Target, a DUF2203 domain-containing protein from an Elusimicrobiota bacterium (possibly one domain of it): MRYFSVKEAEALIGDLEEIFARARALRDQAEKKAQNVRALEEADTDPASAALERGQLMFLANGINECLGQVAALGAVPKGLDPALVDFPHRLDGREVYLCWSAGEKNISHYHGIEEGFGGRTPLPKKKAAS

Starting design, a 67-residue minibinder: MLSPEEETEIFQLAIIFSLKYGVTGSIEKVEEAMRELAKEHPKEAKVIKNAFEEFLEIVRRRRRRRR

Backbone model:
């Protein structure tokens, strides 16, 4: 398992923004496709179209999962798409925690315990200016 | 603590189950799978439930509005 410093995690923010922009666009498409599938299933008059639309939905779902795999390949953990949330394994005072990032944040400024989530996050201790 | 790959696989599984089975009216099956997975990984239970709920909402929106 890789542990990130704050600086190492911050270096990935640009890549993560691009990955999640793509993942969320796919999620929006999947949402519309899911509505089509449900309408066709409910009408039950065109099973071939329903099967085709289900296949297209699963293609979109697999695309989202490919994006999540790219995050995992960086050593980080995706925790949500809306909002886009990423955790980075980190050691703080000998304790294992997650550094926490949400899309739109320009730096890494919070952490939480392994069993906690984004809503339980705590500001990182402030660092003194270099002397 | 699960590796990043292991946690990501749980999230990926939640997406597939929620979309594949949710659109055919199998919401209860998806919720059961969520509960079983959370029992197997008690430290990650909150993350697991959040992952399933995020994608179940895509499917649930139409059903809830009709009542």
């Amino acid at each position: 398992m890789r542990y990130f410093s704050v600086k190492e995690a911050e270096a990935l923010i640009g890549d993560l923004e691009e990955i999640f922009a793509r993942a969320r666009a796919l999620r929006d498409q999947a949402e519309k496709k899911a509505q089509n599938v449900r309408a066709l299933e409910e009408a039950d008059t065109d099973p071939a179209s329903a099967a085709l639309e289900r296949g297209q939905l699963m293609f979109l779902a697999n695309g989202i999962n490919e994006c999540l795999g790219q995050v995992a390949a960086l050593g980080a953990v995706p925790k949500g798409l809306d909002p886009a949330l990423v955790d980075f394994p980190h050691r703080l005072d000998g304790r294992e925690v997650y550094l926490c990032w949400s899309a739109g944040e320009k730096n890494i400024s919070h952490y939480h315990g392994i069993e906690e989530g984004f809503g339980g996050r705590t500001p990182l201790p402030k660092k003194k200016a270099a002397s | 603590m699960l590796s990043p790959e292991e946690e990501t696989e749980i999230f990926q599984l939640a997406i597939i189950f929620s979309l594949k089975y949710g659109v055919t009216g199998s919401i209860e099956k998806v919720e059961e799978a969520m509960r079983e997975l959370a029992k197997e990984h008690p430290k990650e239970a909150k993350v697991i439930k959040n992952a399933f709920e995020e994608f179940l909402e895509i499917v649930r929106r139409r059903r809830r509005r009709r009542r």

The site combined a helical face of the target, including Leu57, Met58, Ala61, Asn65 and Leu68, with a strand running from Val77 to Gly80. The binder laid its first helix across both, while its third helix reached the target's Arg27, Glu31 and Leu81. All structures and binding changes here came from computational prediction, with nothing measured in the lab. Each mutant of the binder was compared with the best design so far, the incumbent.

## Mutant 1: positions 7, 15 and 59

Taken together, glutamate 7 to glutamine, isoleucine 15 to valine and valine 59 to alanine were predicted to tighten binding. Gln7 gave up a salt bridge to the target's Lys79 but still touched Val77 and hydrogen-bonded to Tyr98. Where Ile15 had only grazed the target, the smaller Val15 packed against its Ala61, Ile64 and Asn65, suggesting a better fit. Position 59 stayed marginal. No mutation could be credited alone, and all three were carried forward.

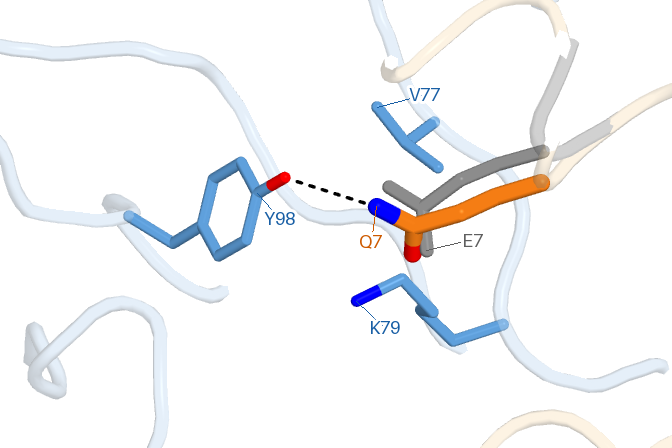
Glutamate 7 to glutamine beside the target's Val77, Lys79 and Tyr98, with the old side chain gray, the new one orange and target residues blue. In every panel, a dashed line is a polar contact in that particular model; only those that persist from model to model count as bonds in the text.

## Mutant 2: position 16

Isoleucine 16 to leucine seemed, in the model, to hurt binding badly. Ile16 had rested on the target's Ala61, whereas leucine only brushed Ala61 and Met58. The binder's Val15 and Lys20 also lost their packing on those two residues, respectively. Since the side chains are isomers, shape probably mattered more than hydrophobicity.

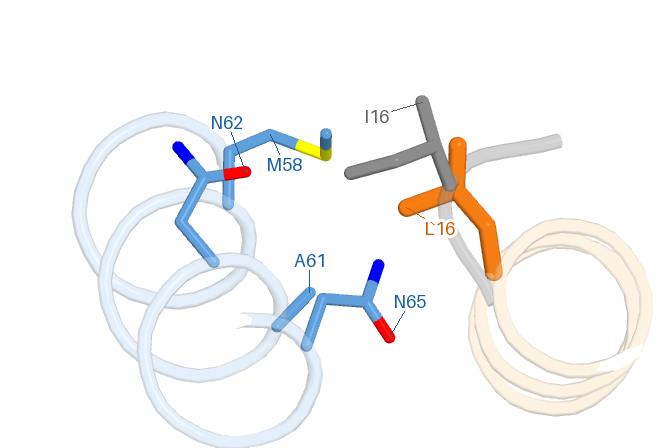
Isoleucine 16 to leucine, with the target's Met58, Ala61, Asn62 and Asn65.

## Mutant 3: positions 7 and 61

With glutamine 7 to phenylalanine and arginine 61 to lysine, predicted affinity was far lower than the incumbent's. Phe7 lay against the target's Val77 and Lys79, but its ring could not replace the hydrogen bond to Tyr98. Lys61 did not keep arginine's salt bridge to the target's Glu31, which passed to the binder's Arg62 as the pose shifted. Either mutation could have been responsible.

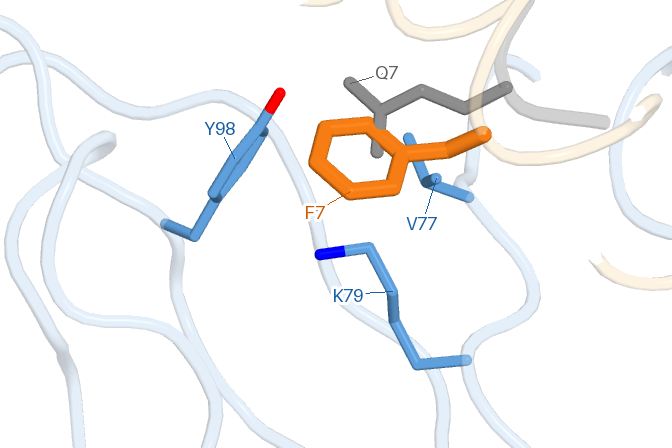
Glutamine 7 to phenylalanine, with the target's Val77, Lys79 and Tyr98.

## Mutant 4: positions 11 and 16

The computed change in binding for phenylalanine 11 to leucine with isoleucine 16 to methionine was an increase. Leu11 kept the ring's contacts with the target's Leu68, Pro78 and Lys79, losing only Gly80, and Met16 sat on Ala61 as isoleucine had. The binder's Gln7 gained a hydrogen bond to the target's Lys79, though a salt bridge to its Arg27 disappeared. The smaller leucine or the flexible methionine may have let the helix settle. Both joined the incumbent.

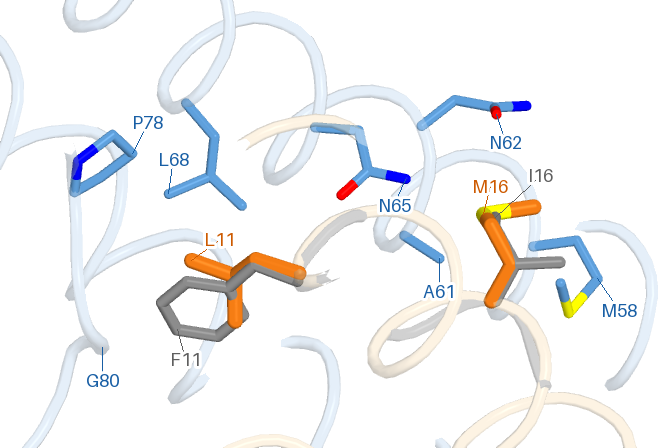
Phenylalanine 11 to leucine and isoleucine 16 to methionine, with target residues including Met58, Ala61, Leu68 and Pro78.

## Mutant 5: position 16

On its own, methionine 16 to arginine was expected to bind far less tightly than the incumbent. Arginine left the target's Ala61, lay along Met58 and hydrogen-bonded to Asn62. The backbone at binder positions 59 and 61 also lost hydrogen bonds to the target's Arg38. The new polar bond apparently could not compensate for these losses.

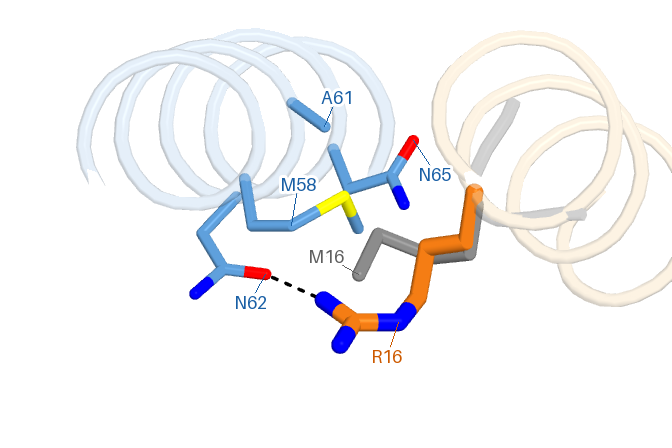
Methionine 16 to arginine, with the target's Met58, Ala61, Asn62 and Asn65.

## Mutant 6: positions 9 and 12

Glutamate 9 to lysine with glutamine 12 to arginine appeared to do heavy damage to modelled binding. Position 9 made no lasting contact in either form. Gln12 had formed two hydrogen bonds with the target's Asn65, one through each partner's backbone, and arginine kept only one as the pose moved. That loss was a plausible cause, although the added positive charge may have contributed.

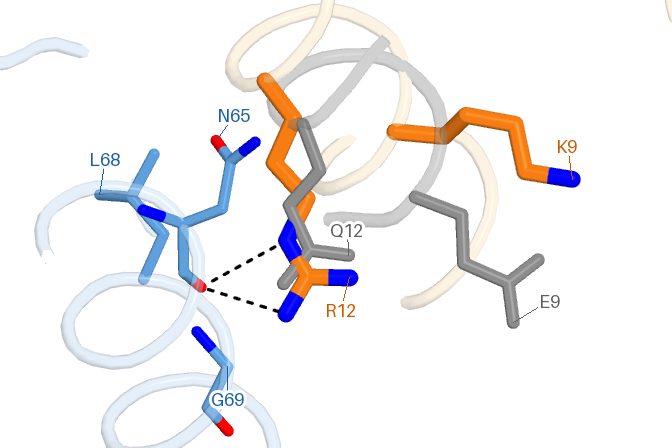
Glutamine 12 to arginine and glutamate 9 to lysine, with the target's Asn65, Leu68 and Gly69.

## Mutant 7: positions 12 and 54

For glutamine 12 to tyrosine with glutamate 54 to arginine, predicted affinity fell far below the incumbent's. The complex could not be placed reliably, so there were no new contacts to read. Gln12 had gripped the target's Asn65, and Glu54 had hydrogen-bonded to the backbone of its Leu81 and Asp82. Backbone NH groups suit a carboxylate, a role arginine cannot fill, but the two mutations were not separated.

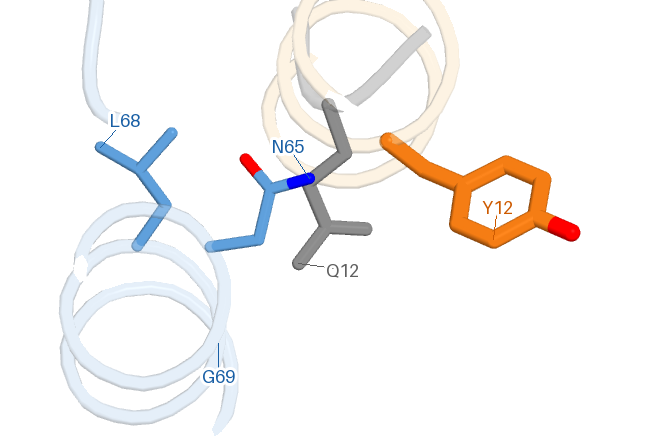
Glutamine 12 to tyrosine, overlaid on the earlier pose, with the target's Asn65, Leu68 and Gly69.

## Mutant 8: position 19

Leucine 19 to arginine produced a large decrease in computed binding, and again no dependable pose emerged. Leu19 had covered the target's Ala61, near Leu57. Burying a charge on such a nonpolar surface means stripping away its water with little in return, which probably explained the result.

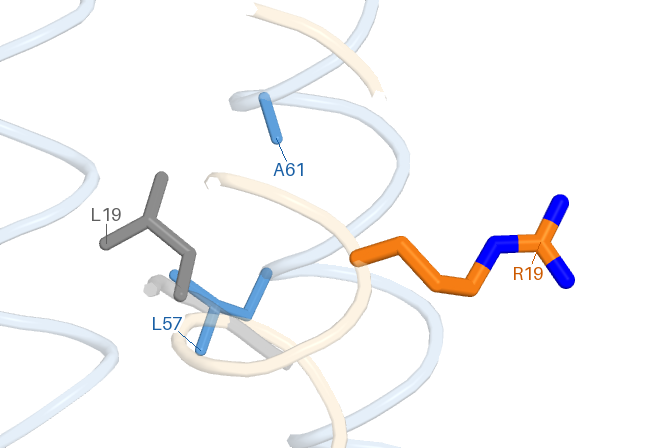
Leucine 19 to arginine, overlaid on the earlier pose, with the target's Leu57 and Ala61.

## Mutant 9: positions 3 and 8

Together, serine 3 to tyrosine and threonine 8 to isoleucine were expected to weaken binding greatly. Tyr3 lost serine's faint touch on the target's Met1. Ile8 retained the target's Ala72 and Pro78 but not Leu68. The binder shifted, and its Gln7 lost both hydrogen bonds. The larger side chain at position 8 may have displaced its neighbor, though Tyr3 could not be excluded.

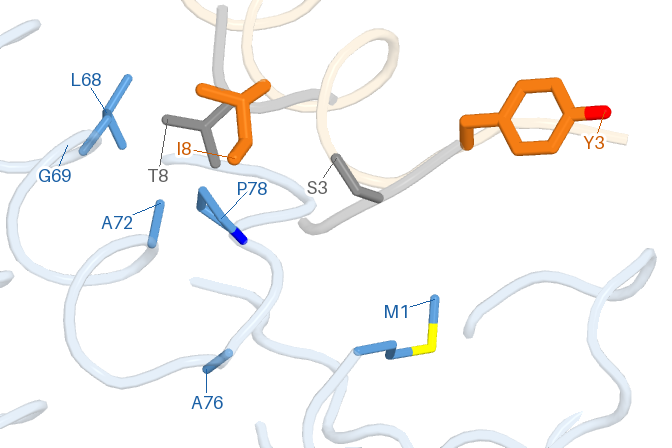
Threonine 8 to isoleucine and serine 3 to tyrosine, with target residues including Met1, Leu68, Ala72 and Pro78.

## Mutant 10: position 7

Glutamine 7 to alanine seemed very harmful to predicted binding and left the pose uncertain. A methyl group could not reproduce glutamine's hydrogen bonds to the target's Lys79 and Tyr98, and offered less surface to Val77. This single mutation supported what the phenylalanine mutant had suggested: the position seemed to need a long, polar side chain.

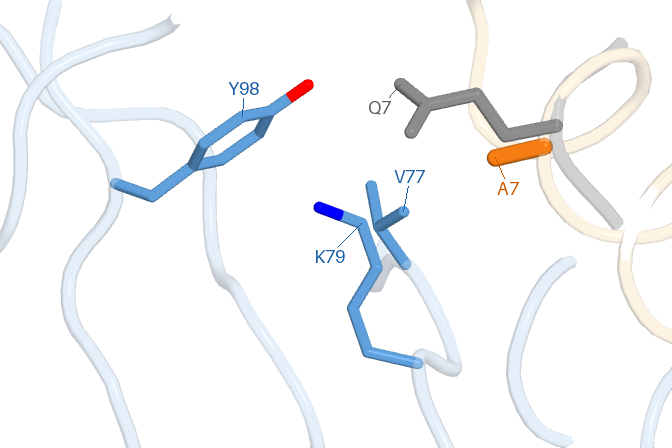
Glutamine 7 to alanine, with the target's Val77, Lys79 and Tyr98.

## Mutant 11: positions 15 and 60

With valine 15 to tyrosine and arginine 60 to valine, modelled affinity was much lower. Tyrosine abandoned valine's seat on the target's Ala61, Ile64 and Asn65 and reached toward Leu68 and Leu81, while the binder's Gln7 lost one hydrogen bond. Position 60 only skimmed the target's Arg38 in both forms, so an oversized ring at 15 was the likelier cause.

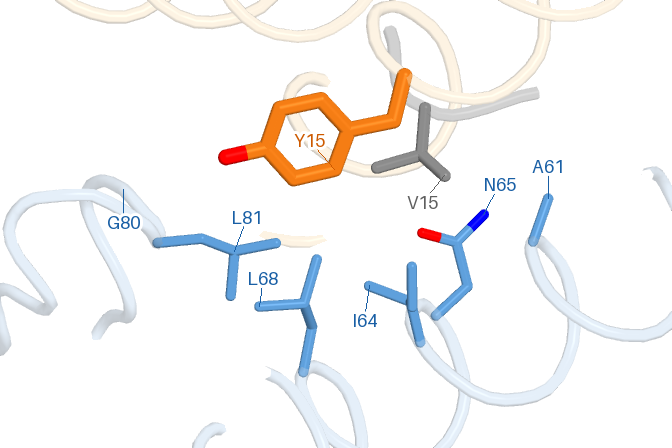
Valine 15 to tyrosine, with target residues including Ala61, Ile64, Asn65, Leu68 and Leu81.

## Mutant 12: positions 23, 54 and 59

The predicted effect of valine 23 to arginine, glutamate 54 to histidine and alanine 59 to methionine was a steep drop in binding. Arg23 gained a salt bridge to the target's Glu41 but left Ala34. His54 touched the target's Asp82 without glutamate's hydrogen bonds, and Met59 lost the backbone bond to its Arg38. One new ion pair apparently did not offset these scattered losses.

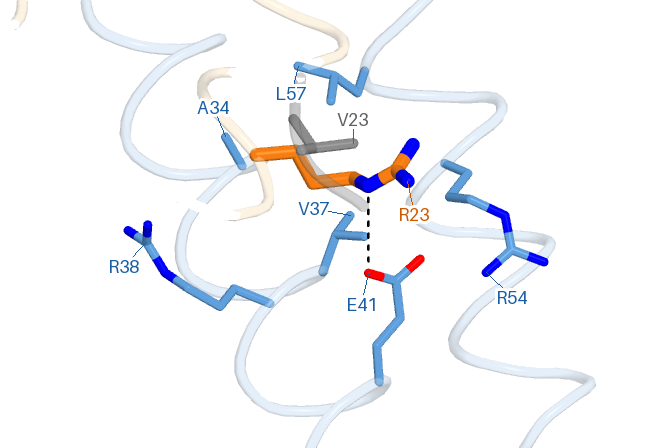
Valine 23 to arginine, with target residues including Ala34, Val37, Glu41 and Leu57.

## Mutant 13: position 55

By itself, phenylalanine 55 to valine was predicted to bind far less tightly. The ring had packed against the target's Leu81, and valine made no stable contact. The pose moved, and the binder's Glu54 lost its hydrogen bonds to the target backbone. Phe55 may have braced this region, or supported the binder's own fold.

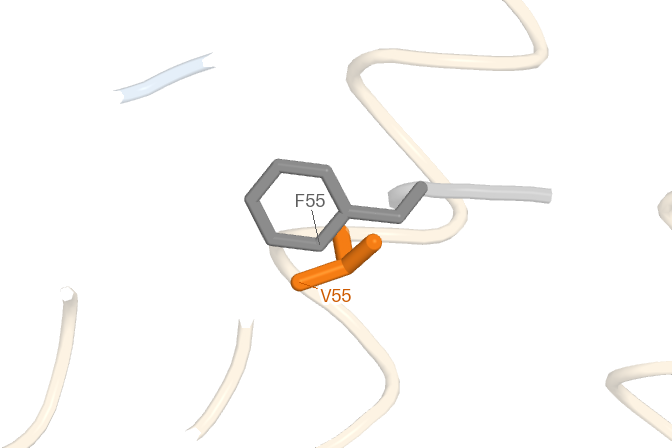
Phenylalanine 55 to valine, with the old binder overlaid on the new pose and no target residue near enough to draw.

## Mutant 14: positions 8, 58 and 60

Threonine 8 to asparagine, isoleucine 58 to aspartate and arginine 60 to glutamate appeared to cut computed binding sharply. Asn8 kept the target's Pro78 but lost Leu68 and Ala72. Asp58 exchanged packing on the target's Arg27 and Glu31 for a salt bridge to Arg27, and Glu60 found no partner in the shifted pose. Lost nonpolar contact was one possible cause, and the poor helix-forming tendency of asparagine and aspartate was another.

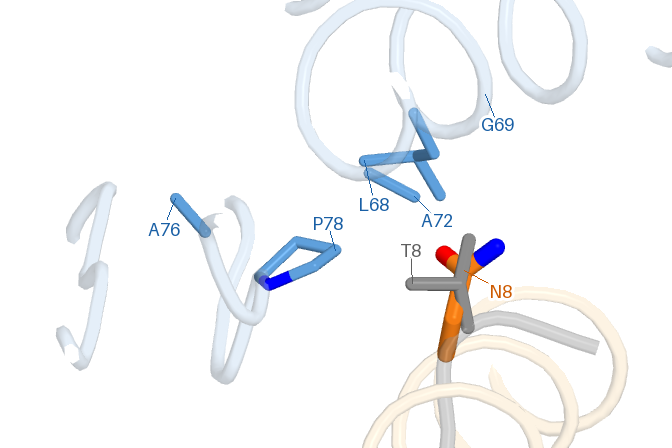
Threonine 8 to asparagine, with target residues including Leu68, Ala72 and Pro78.

## Mutant 15: positions 2, 16 and 63

For leucine 2 to arginine, methionine 16 to arginine and arginine 63 to isoleucine, expected affinity was far below the incumbent's. Positions 2 and 63 had at most glancing contacts before and after. Arg16 again moved from the target's Ala61 to Met58, and the same bonds to its Arg38 vanished. Arg16 alone had already caused a large predicted loss, so it was probably enough here.

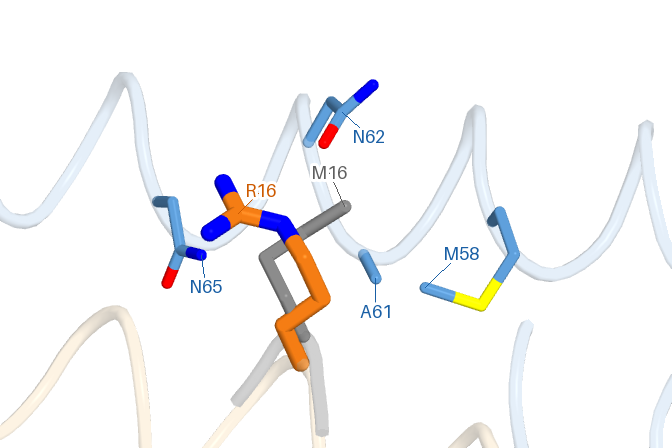
Methionine 16 to arginine, with the target's Met58, Ala61, Asn62 and Asn65.

## Mutant 16: position 61

The modelled change for arginine 61 to glutamine was a large decrease in binding. Arg61 had hydrogen-bonded through its backbone to the target's Arg38. Gln61 scarcely met that residue, and the binder's Ala59 lost its bond to it too. Glutamine has the same backbone, so the effect was presumably indirect, and the contacts did not explain it fully.

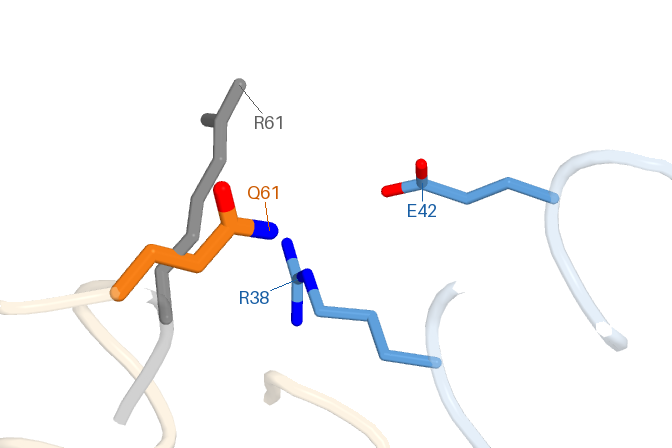
Arginine 61 to glutamine, with the old binder overlaid on the new pose and the target's Arg38 and Glu42.

## Mutant 17: position 59

Taken alone, alanine 59 to phenylalanine was expected to loosen binding greatly. The ring reached the target's Ala34, but the backbone bonds from binder positions 59 and 61 to its Arg38 were lost, as in the mutant containing Met59. A bulky side chain here probably disturbed the approach of the third helix.

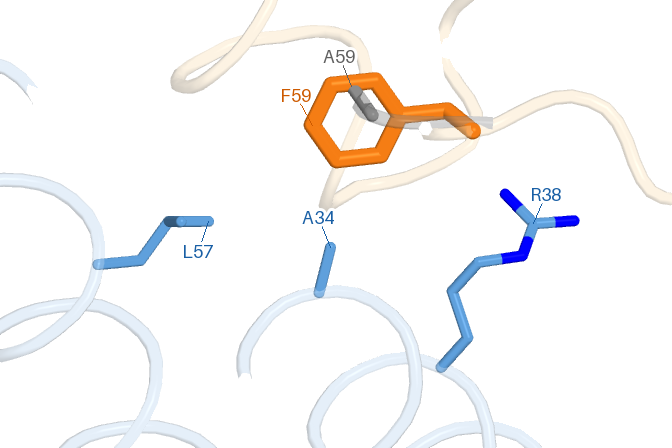
Alanine 59 to phenylalanine, with the target's Ala34, Arg38 and Leu57.

## Mutant 18: position 22

Glycine 22 to isoleucine seemed to help predicted binding. Glycine had made no persistent contact, whereas isoleucine packed against the target's Glu31, Ala34 and Gln35, plausibly covering an unused surface. The pose shifted: the binder's Leu19 gained the target's Ala30 and Glu31, while the binder's Thr8, Val15 and Lys20 each lost a contact. Several poorer mutants had shown similar rearrangements, which pointed to the new side chain's own packing as the benefit. Ile22 was carried forward.

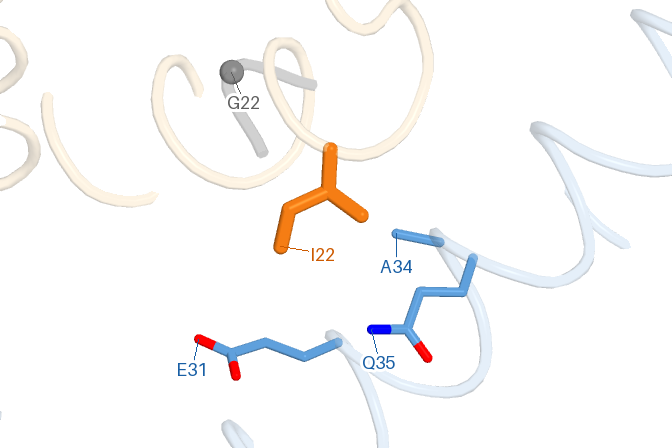
Glycine 22 to isoleucine, with the old binder overlaid on the new pose and the target's Glu31, Ala34 and Gln35.

## Mutant 19: positions 16 and 24

With methionine 16 to lysine and threonine 24 to asparagine, predicted affinity was lower than the incumbent's. Lys16 traded packing on the target's Met58 and Ala61 for a hydrogen bond to Asn62, and the binder's Leu19 lost the target's Leu57. Asn24 gave up only a faint touch on the target's Arg38. The likeness to Arg16 implicated the charge at position 16, though it was not isolated.

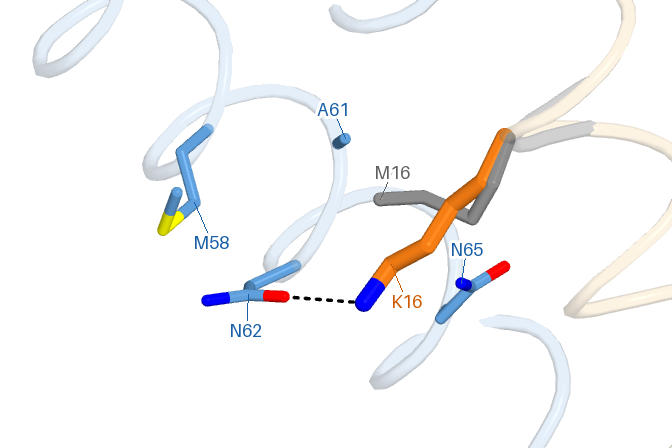
Methionine 16 to lysine, with the target's Met58, Ala61, Asn62 and Asn65.

## The final design and its target

The best design overall was mutant 18: MLSPEEQTEILQLAVMFSLKYIVTGSIEKVEEAMRELAKEHPKEAKVIKNAFEEFLEIARRRRRRRR

It differed from the start by Gln7, Leu11, Val15, Met16, Ile22 and Ala59. Its modelled interface was confident, and it was predicted to bind far better than the starting design.

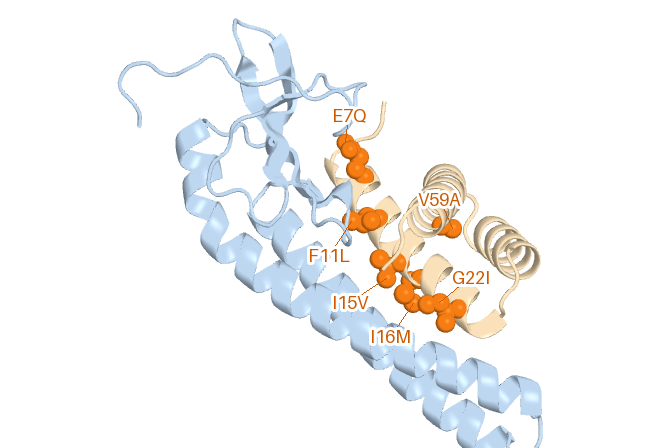
The final complex, with the target pale blue, the binder pale orange and the side chains that differ from the start as orange spheres.

The predictions favored an interface carried by the binder's first helix, beginning with a polar and closely fitted stretch. Gln7 hydrogen-bonded to the target's Lys79 and Tyr98, the small Thr8 fitted against its Ala72 and Pro78, and Gln12 paired with its Asn65.

The rest of that helix favored aliphatic side chains of the right size and shape. Leu11 lay on the target's Leu68 and Pro78 to Gly80, the compact Val15 on its Ile64, and the flexible Met16 on its Met58 and Ala61. Leu19, Ile22 and Val23 covered the target's surface from Ala30 to Val37, with Leu19 also reaching Leu57 and Ala61. In the final pose, the third helix contributed only a salt bridge from Arg62 to the target's Glu31, although earlier poses had favored keeping the binder's Phe55, Arg61 and a small residue at 59.

The predictions argued against positive charge at binder positions 16 and 19, leucine at 16, bulky rings at 15 and 59, and loss of the polar group at 7. Above all, they favored keeping nonpolar packing over trading it for a lone salt bridge or hydrogen bond.